The starting design was a nanobody (VHH) that lay across the strands of a winged helix-turn-helix transcriptional regulator from a Nitrososphaerota archaeon. Every binding outcome here comes from a predicted interface score, and the structures too were computed, not measured.

Target: MGLGWGEDADLSKRGASRDLELARALIQEERLRMVRILQRGKKNISELAGETKLDRATVSYHLAVLEKNGIVASRYEMLREPRSKGKIGRYYEVNKGTLAKAFQALDRLREEIEPELSP

Starting nanobody: AVQLQASGGGFVQPGGSLRLSCAASGFTFSISNMGWFRQAPGKEREFVSAISSSGGSTYYADSVKGRFTISRDNSKNTVYLQMNSLRAEDTATYYCAAIVEDDDDDYDDVYWGQGTQVTVSS

Here is the predicted structure of the unmutated complex.
Amino acid sequence: MGLGWGEDADLSKRGASRDLELARALIQEERLRMVRILQRGKKNISELAGETKLDRATVSYHLAVLEKNGIVASRYEMLREPRSKGKIGRYYEVNKGTLAKAFQALDRLREEIEPELSP
Amino acid sequence: AVQLQASGGGFVQPGGSLRLSCAASGFTFSISNMGWFRQAPGKEREFVSAISSSGGSTYYADSVKGRFTISRDNSKNTVYLQMNSLRAEDTATYYCAAIVEDDDDDYDDVYWGQGTQVTVSS
Repeated sequence: MGLGWGEDADLSKRGASRDLELARALIQEERLRMVRILQRGKKNISELAGETKLDRATVSYHLAVLEKNGIVASRYEMLREPRSKGKIGRYYEVNKGTLAKAFQALDRLREEIEPELSP
Repeated sequence: AVQLQASGGGFVQPGGSLRLSCAASGFTFSISNMGWFRQAPGKEREFVSAISSSGGSTYYADSVKGRFTISRDNSKNTVYLQMNSLRAEDTATYYCAAIVEDDDDDYDDVYWGQGTQVTVSS
């Protein structure tokens, strides 16, 4: 009985709730900028901060949101140096499959609200 | 001093499984990120997997994703690597490592201990 109960938000709510989570994670000005940059290649936090002109803490926060939702993934790369201990770099890259799912989620949300806008 | 002892290696057939363990001491394990690295003969040491201090974030090299699972037990100061669907290409010495973040750098320091041999062969 409740509002929206018999609609698209019913047991598909796990799908619709996930769609909303992905959309929220992607559709934010700074996160969209970071995703565009990462589409061209993996970057570390300093590179992202420089290209977005944001401080490192802001970049780290937004990367955490993207990573929690699977839109980006961090990778480790060994630094080749002759030392008794190593160094490792942490880089981020887009998960193309999850990014595609995020845009599909947006398409589904649009269709729920305005089905006549479907191409 | 940081001490990291990996164990659980051995000989296994392709498709088989092994579970590596790493006992850690000489540092505050519960606030340290941990990882696994490997080195095949004639190759450079490469990253395999990492886990955050809380266990909330895990990371995997593409070559092992979906087959390997990293975990940790902070009450035992131990990190684990469950390796499933093993392939000949996974043959290497596996090293447990502590990963120490550096606030002013994009690079973290890595401290590794002695490794354990994993051999995947029919």

Numbering is sequential along each chain, not an antibody scheme. The binder's framework residues F37, F47 and W112 covered a hydrophobic patch formed by target Y76, M78 and I88, while A50 and Y59 in CDR2 also leaned on Y76. The acidic CDR3 loop paired its backbone with the target's and formed salt bridges to target R56, K85 and K87.

## Trial 1: D103W, V110H

Both swaps were in CDR3. D103 grazed target R56, while V110 rested on target G86 and I88 and made a backbone hydrogen bond to G86. Predicted binding was reduced. No reliable pose emerged to explain why.

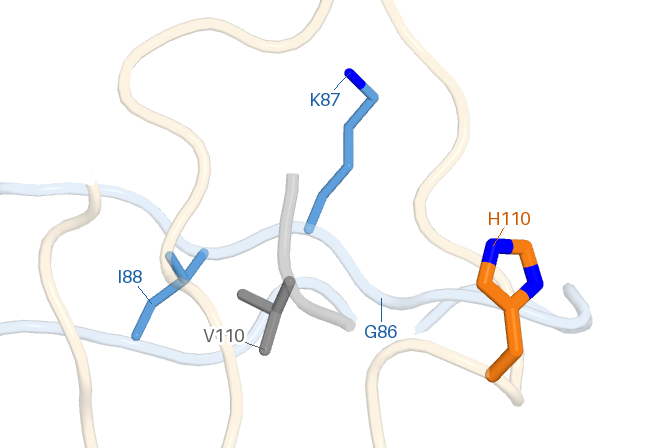
V110H overlaid on the earlier pose, with the old side chain gray, the new one orange, and target G86, K87 and I88 blue. In every panel, a dashed line is a polar contact in that particular model; a bond that most other predictions lack is treated as absent in the text.

## Trial 2: Y107W, D108Y, V110H

V110H came with two CDR3 neighbors. Y107 had touched target I88 and G89 and hydrogen-bonded to Y91, and D108 had paired backbones with I88. The result was a predicted loss, with the new contacts too uncertain to read.

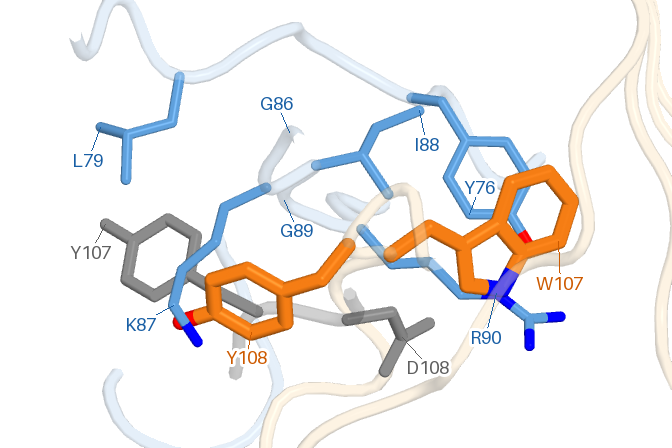
Y107W and D108Y overlaid on the earlier pose, near target Y76, L79 and I88.

## Trial 3: E101R, D103E, D108S

Alongside D108, this trial changed CDR3's E101 and D103, which only brushed target R90 and R56. Predicted binding was essentially unchanged. The pose was uncertain, but the acids at 101 and 108 seemed dispensable here.

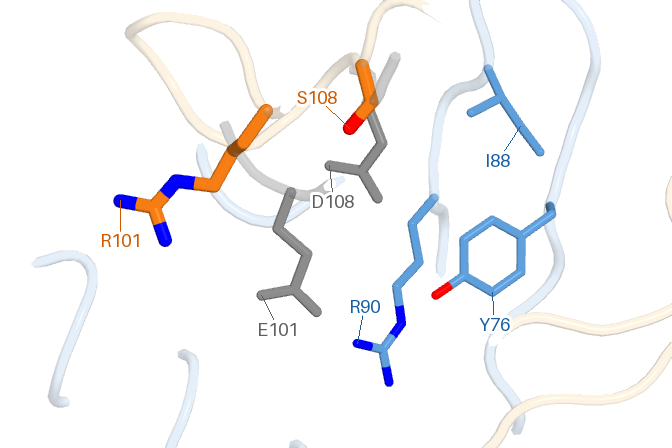
D108S and E101R with target Y76, I88 and R90.

## Trial 4: Y59L, D106L, D108W

Y59 lay against target S74, Y76 and R90. D106, near D108 in CDR3, hydrogen-bonded to target N44, S46 and the R90 backbone, and formed a salt bridge with R56. The variant was inferior by the score. Losing polar contacts may have hurt, though no dependable pose showed it.

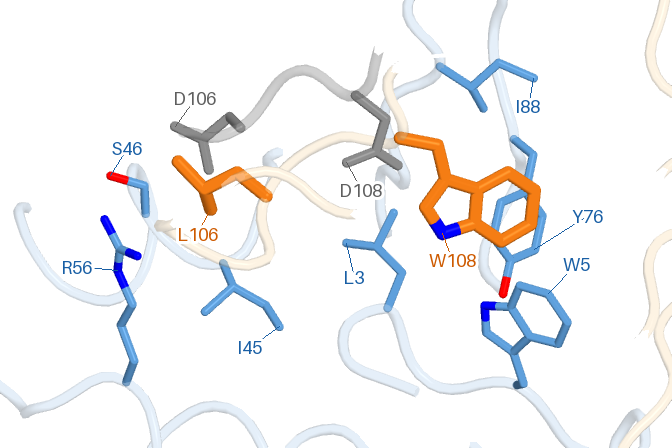
D106L and D108W with target S46, R56, Y76 and I88.

## Trial 5: D106I, Y111I

Isoleucine replaced both the well-connected D106 and CDR3's Y111, which hydrogen-bonded to target K85. Predicted binding held about level. The pose shifted: I106 met target L79 and K87, I111 found no steady partner, and binder I99 settled on target I88. New packing may have offset the lost polar bonds.

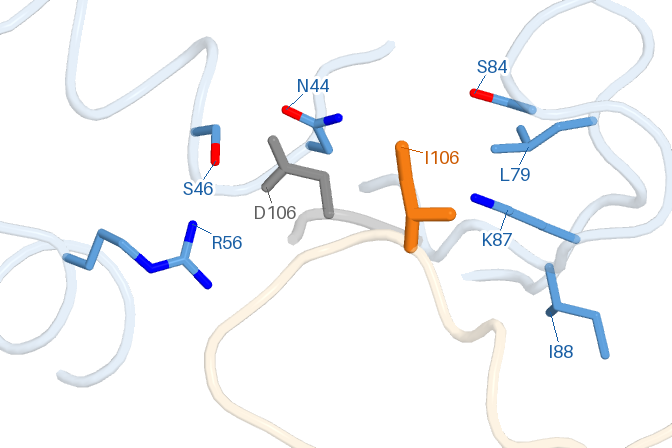
D106I with target N44, S46, R56, L79 and K87.

## Trial 6: I99A, D109E, V110I

In CDR3, I99 skimmed target I88, D109 formed salt bridges with target K85 and K87, and V110 sat on G86 and I88. Although two swaps were conservative, this was a predicted loss. The variant could not be placed reliably, leaving the cause open.

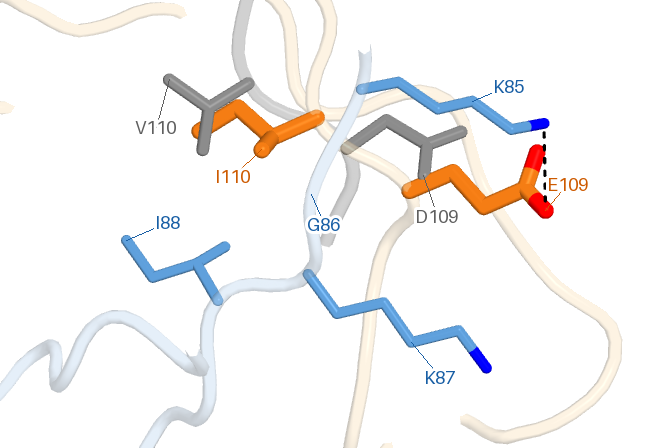
V110I and D109E with target K85 through I88.

## Trial 7: I99A, D106E

I99A was paired with a longer acid at 106, where aspartate had engaged target N44, S46 and R56. Predicted binding fell. Without a trustworthy pose, neither swap could be singled out.

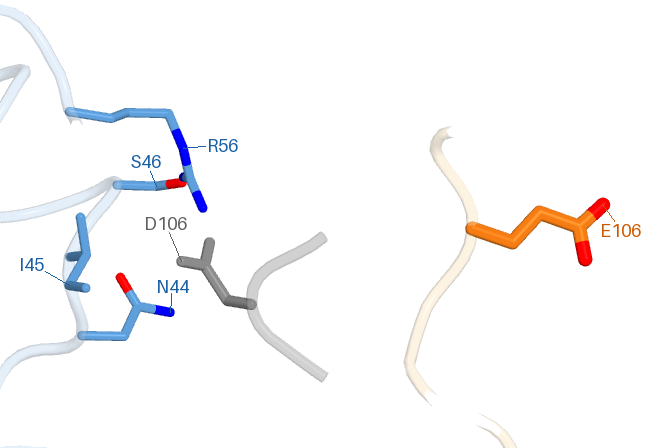
D106E overlaid on the earlier pose, near target N44, S46 and R56.

## Trial 8: E101Q, D108F

These swaps neutralized E101, at the edge of target R90, and D108, which held target I88 through its backbone. There was no clear predicted gain or loss, so the start remained the running best. A ring at 108 appeared tolerable, though its placement was unresolved.

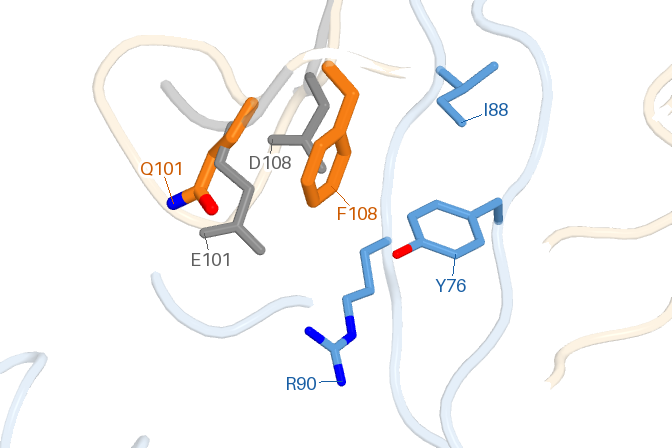
D108F and E101Q with target Y76, I88 and R90.

## Trial 9: Y59N, D106G, D108M

This trial replaced Y59's ring on target Y76, D106's acid beside R56, and the largely idle side chain of D108. Predicted binding improved, making this the running best.

N59 hydrogen-bonded to target S74, and the G106 backbone to target S46. M108 kept the backbone pairing and added packing against target Y76, I88, G89 and R90. Flexible, nonpolar methionine plausibly suited that surface better than aspartate, but the three swaps share the credit.

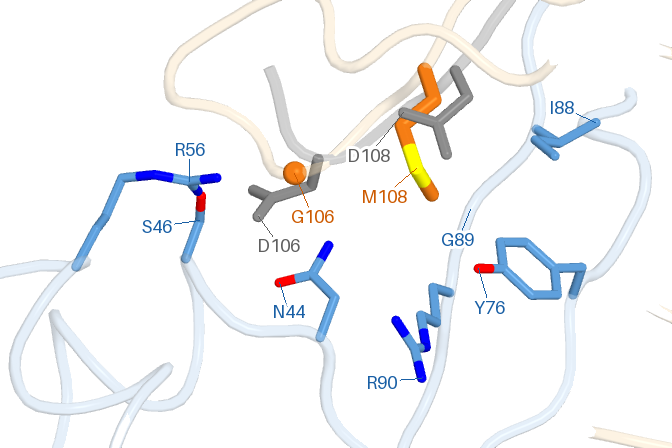
D106G and D108M with target S46, R56, Y76 and I88.

## Trial 10: N59L, G106H

The swaps replaced the residues now bonded to target S74 and S46. Predicted binding was about unchanged, and neither was kept. L59 lay on target Y76 and R90, and H106 on S46, so packing perhaps compensated for hydrogen bonds.

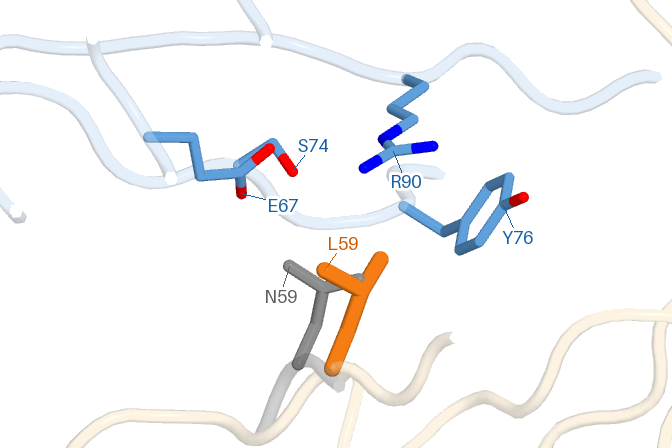
N59L with target S74, Y76 and R90.

## Trial 11: N59Y, D103E, M108D

N59, on target S74, and M108, on the hydrophobic patch, reverted, while D103 lengthened near target R56. This was inferior to the running best by the score. Y59 contacted target Y76 and R90, E103 stayed peripheral, and D108 kept only the backbone bond. Lost methionine packing was a likely contributor.

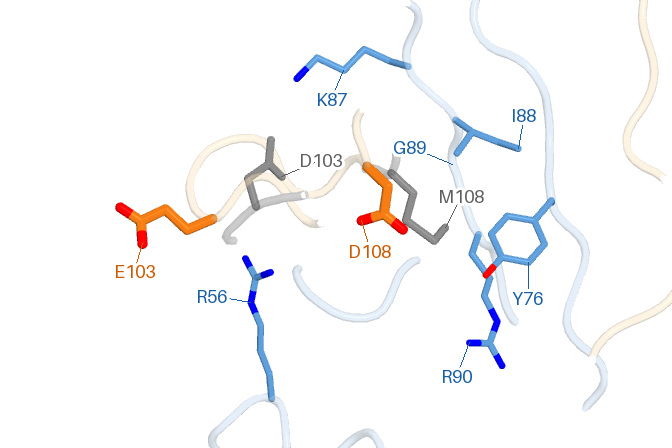
M108D and D103E with target R56, Y76, I88 and R90.

## Trial 12: Y107T, M108W

In the running best, Y107 lay on target L79 and K87, while M108 spanned Y76 and I88 through R90. A predicted loss followed. T107 kept the same partners, but W108 no longer packed against target I88 or G89, suggesting that the rigid ring fitted less well.

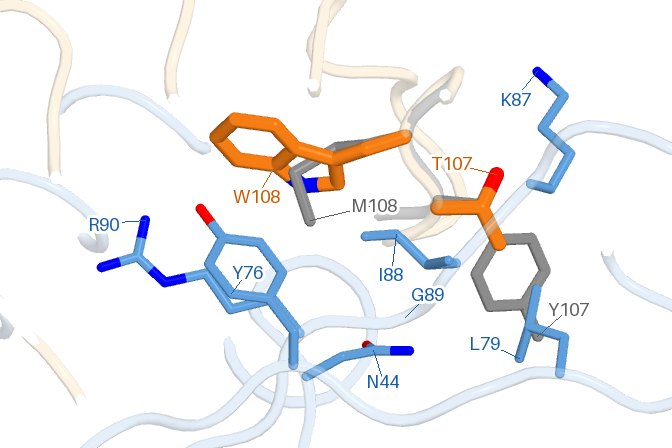
M108W and Y107T with target Y76, L79, K87 and I88.

## Trial 13: D102N, D109S, V110Y

CDR3's D102 had a salt bridge to target K87, D109 lightly touched G86 and K87, and V110 rested on I88. The predicted loss was large, and no credible pose remained. Removing two acids near a lysine, adding bulk at 110, or both could be responsible.

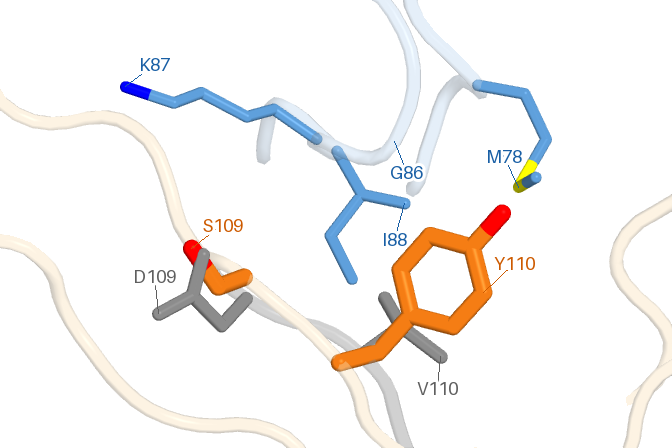
V110Y and D109S with target M78, G86, K87 and I88.

## Trial 14: I99W, Y107I

I99 contacted target Y76 and I88, and Y107 contacted target L79 and K87. The pair was superior by the score and entered the running best. Both new side chains kept those partners, while binder E101 gained bonds to target Y76 and R90, and G106 paired backbones with R90. The reshaped residues may have seated the loop better.

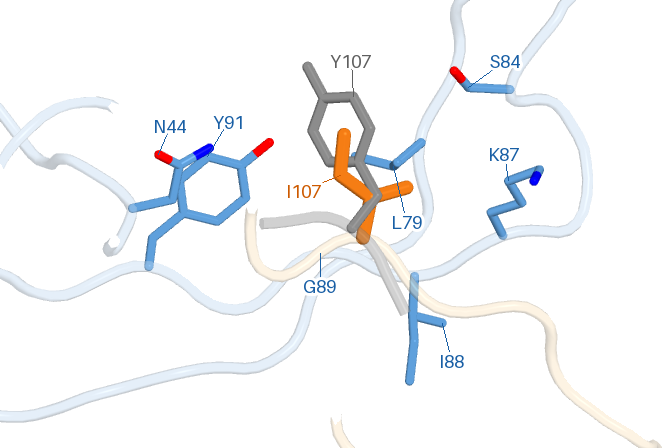
Y107I with target L79, K87 and Y91.

## Trial 15: W99L, I107Y

W99, on target Y76 and I88, shrank to leucine, and I107, on target L79 and K87, reverted. Predicted binding was reduced. Y107 kept its partners, but the pose moved, L99 had no stable contact, and binder E101 lost its new bonds. That rearrangement may explain the loss.

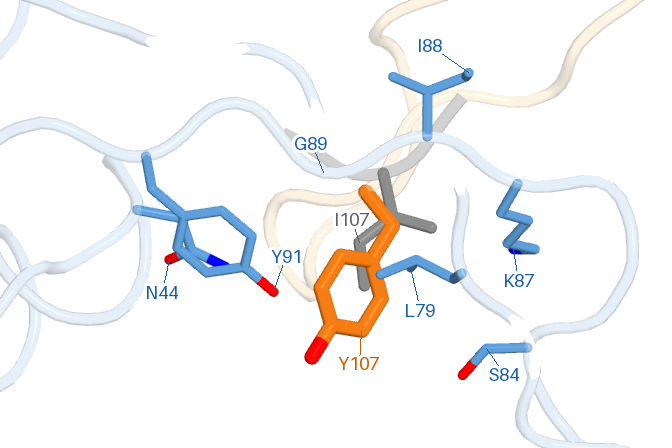
I107Y with target L79, K87 and Y91.

## Trial 16: D104K, D105N, V110F

The backbones of CDR3's D104 and D105 bonded to target R56 and N44, and V110 touched I88. The outcome was a predicted loss. K104 kept its bond, N105 lost its own, and F110 spread over target M78 and G86 through I88. Placing lysine beside arginine, or losing binder M108's contact with target Y76, may have outweighed the extra packing.

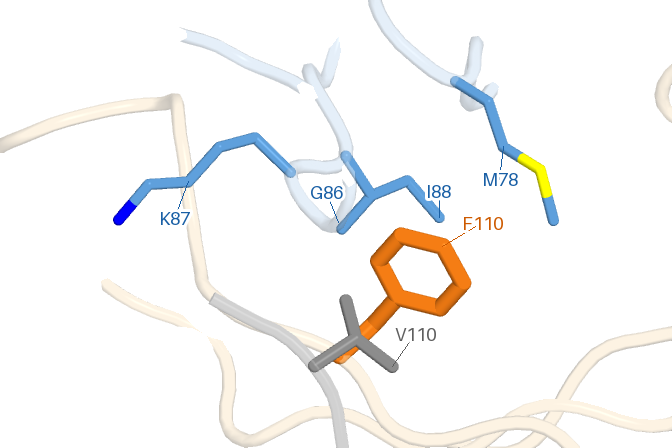
V110F with target M78, G86, K87 and I88.

## Trial 17: W99L, V110L

Leucines replaced W99, on target Y76 and I88, and V110, on I88. This brought a predicted gain and a new running best. L99 held both partners, L110 added a backbone bond to target G86, and binder E101 switched to target R56. Since W99L also appeared in a losing pair, its effect probably depended on positions 107 and 110.

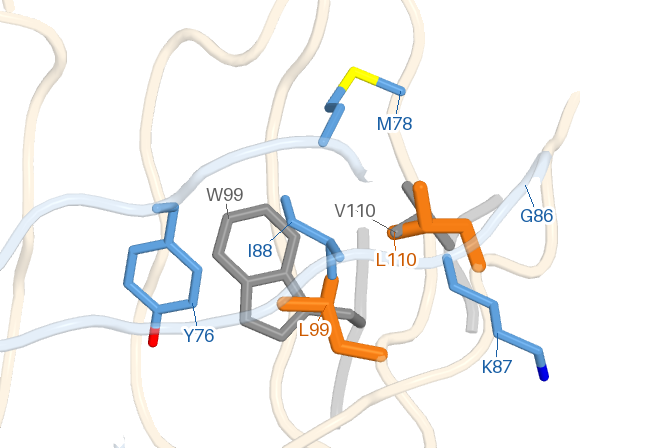
V110L and W99L with target Y76, G86 and I88.

## The resulting design

Trial 17 gave the overall best, carrying Y59N, I99L, D106G, Y107I, D108M and V110L. It was far superior to the start by the score, with a moderately confident predicted interface.

Final nanobody: AVQLQASGGGFVQPGGSLRLSCAASGFTFSISNMGWFRQAPGKEREFVSAISSSGGSTNYADSVKGRFTISRDNSKNTVYLQMNSLRAEDTATYYCAALVEDDDDGIMDLYWGQGTQVTVSS

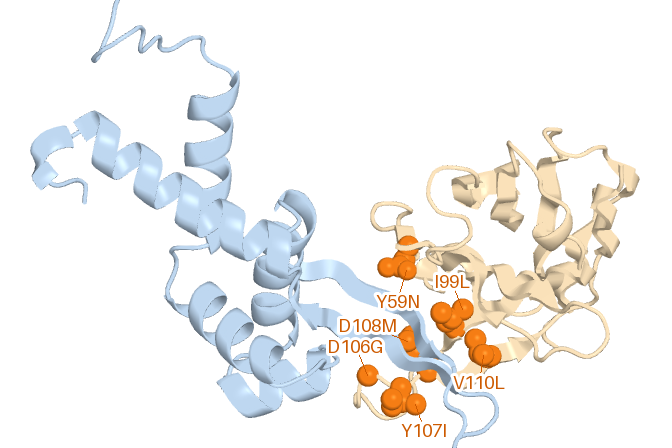
The whole final complex, with the target pale blue, the binder pale orange, and side chains that differ from the start as orange spheres.

## What this target wants

The predictions favor nonpolar cover over target Y76, M78 and I88, supplied by binder F37, F47 and W112, which were never varied, and by L99, M108 and L110. Beside them, aliphatic I107 suits target L79 and K87, and the backbones of 108 and 110 pair with target I88 and G86.

Around that core they favor a polar rim: N59 at target S74, glycine at 106 near S46, and acids at 101, 104 and 109 facing target R56 and K87. Positions 59 and 106 also tolerated other side chains.

Swaps always came in groups, so the warnings are tentative. The predictions disfavored designs with tryptophan at 108, a ring or isoleucine at 110, or alanine at 99, and those that removed the acid pairs at 102 and 109 or at 104 and 105.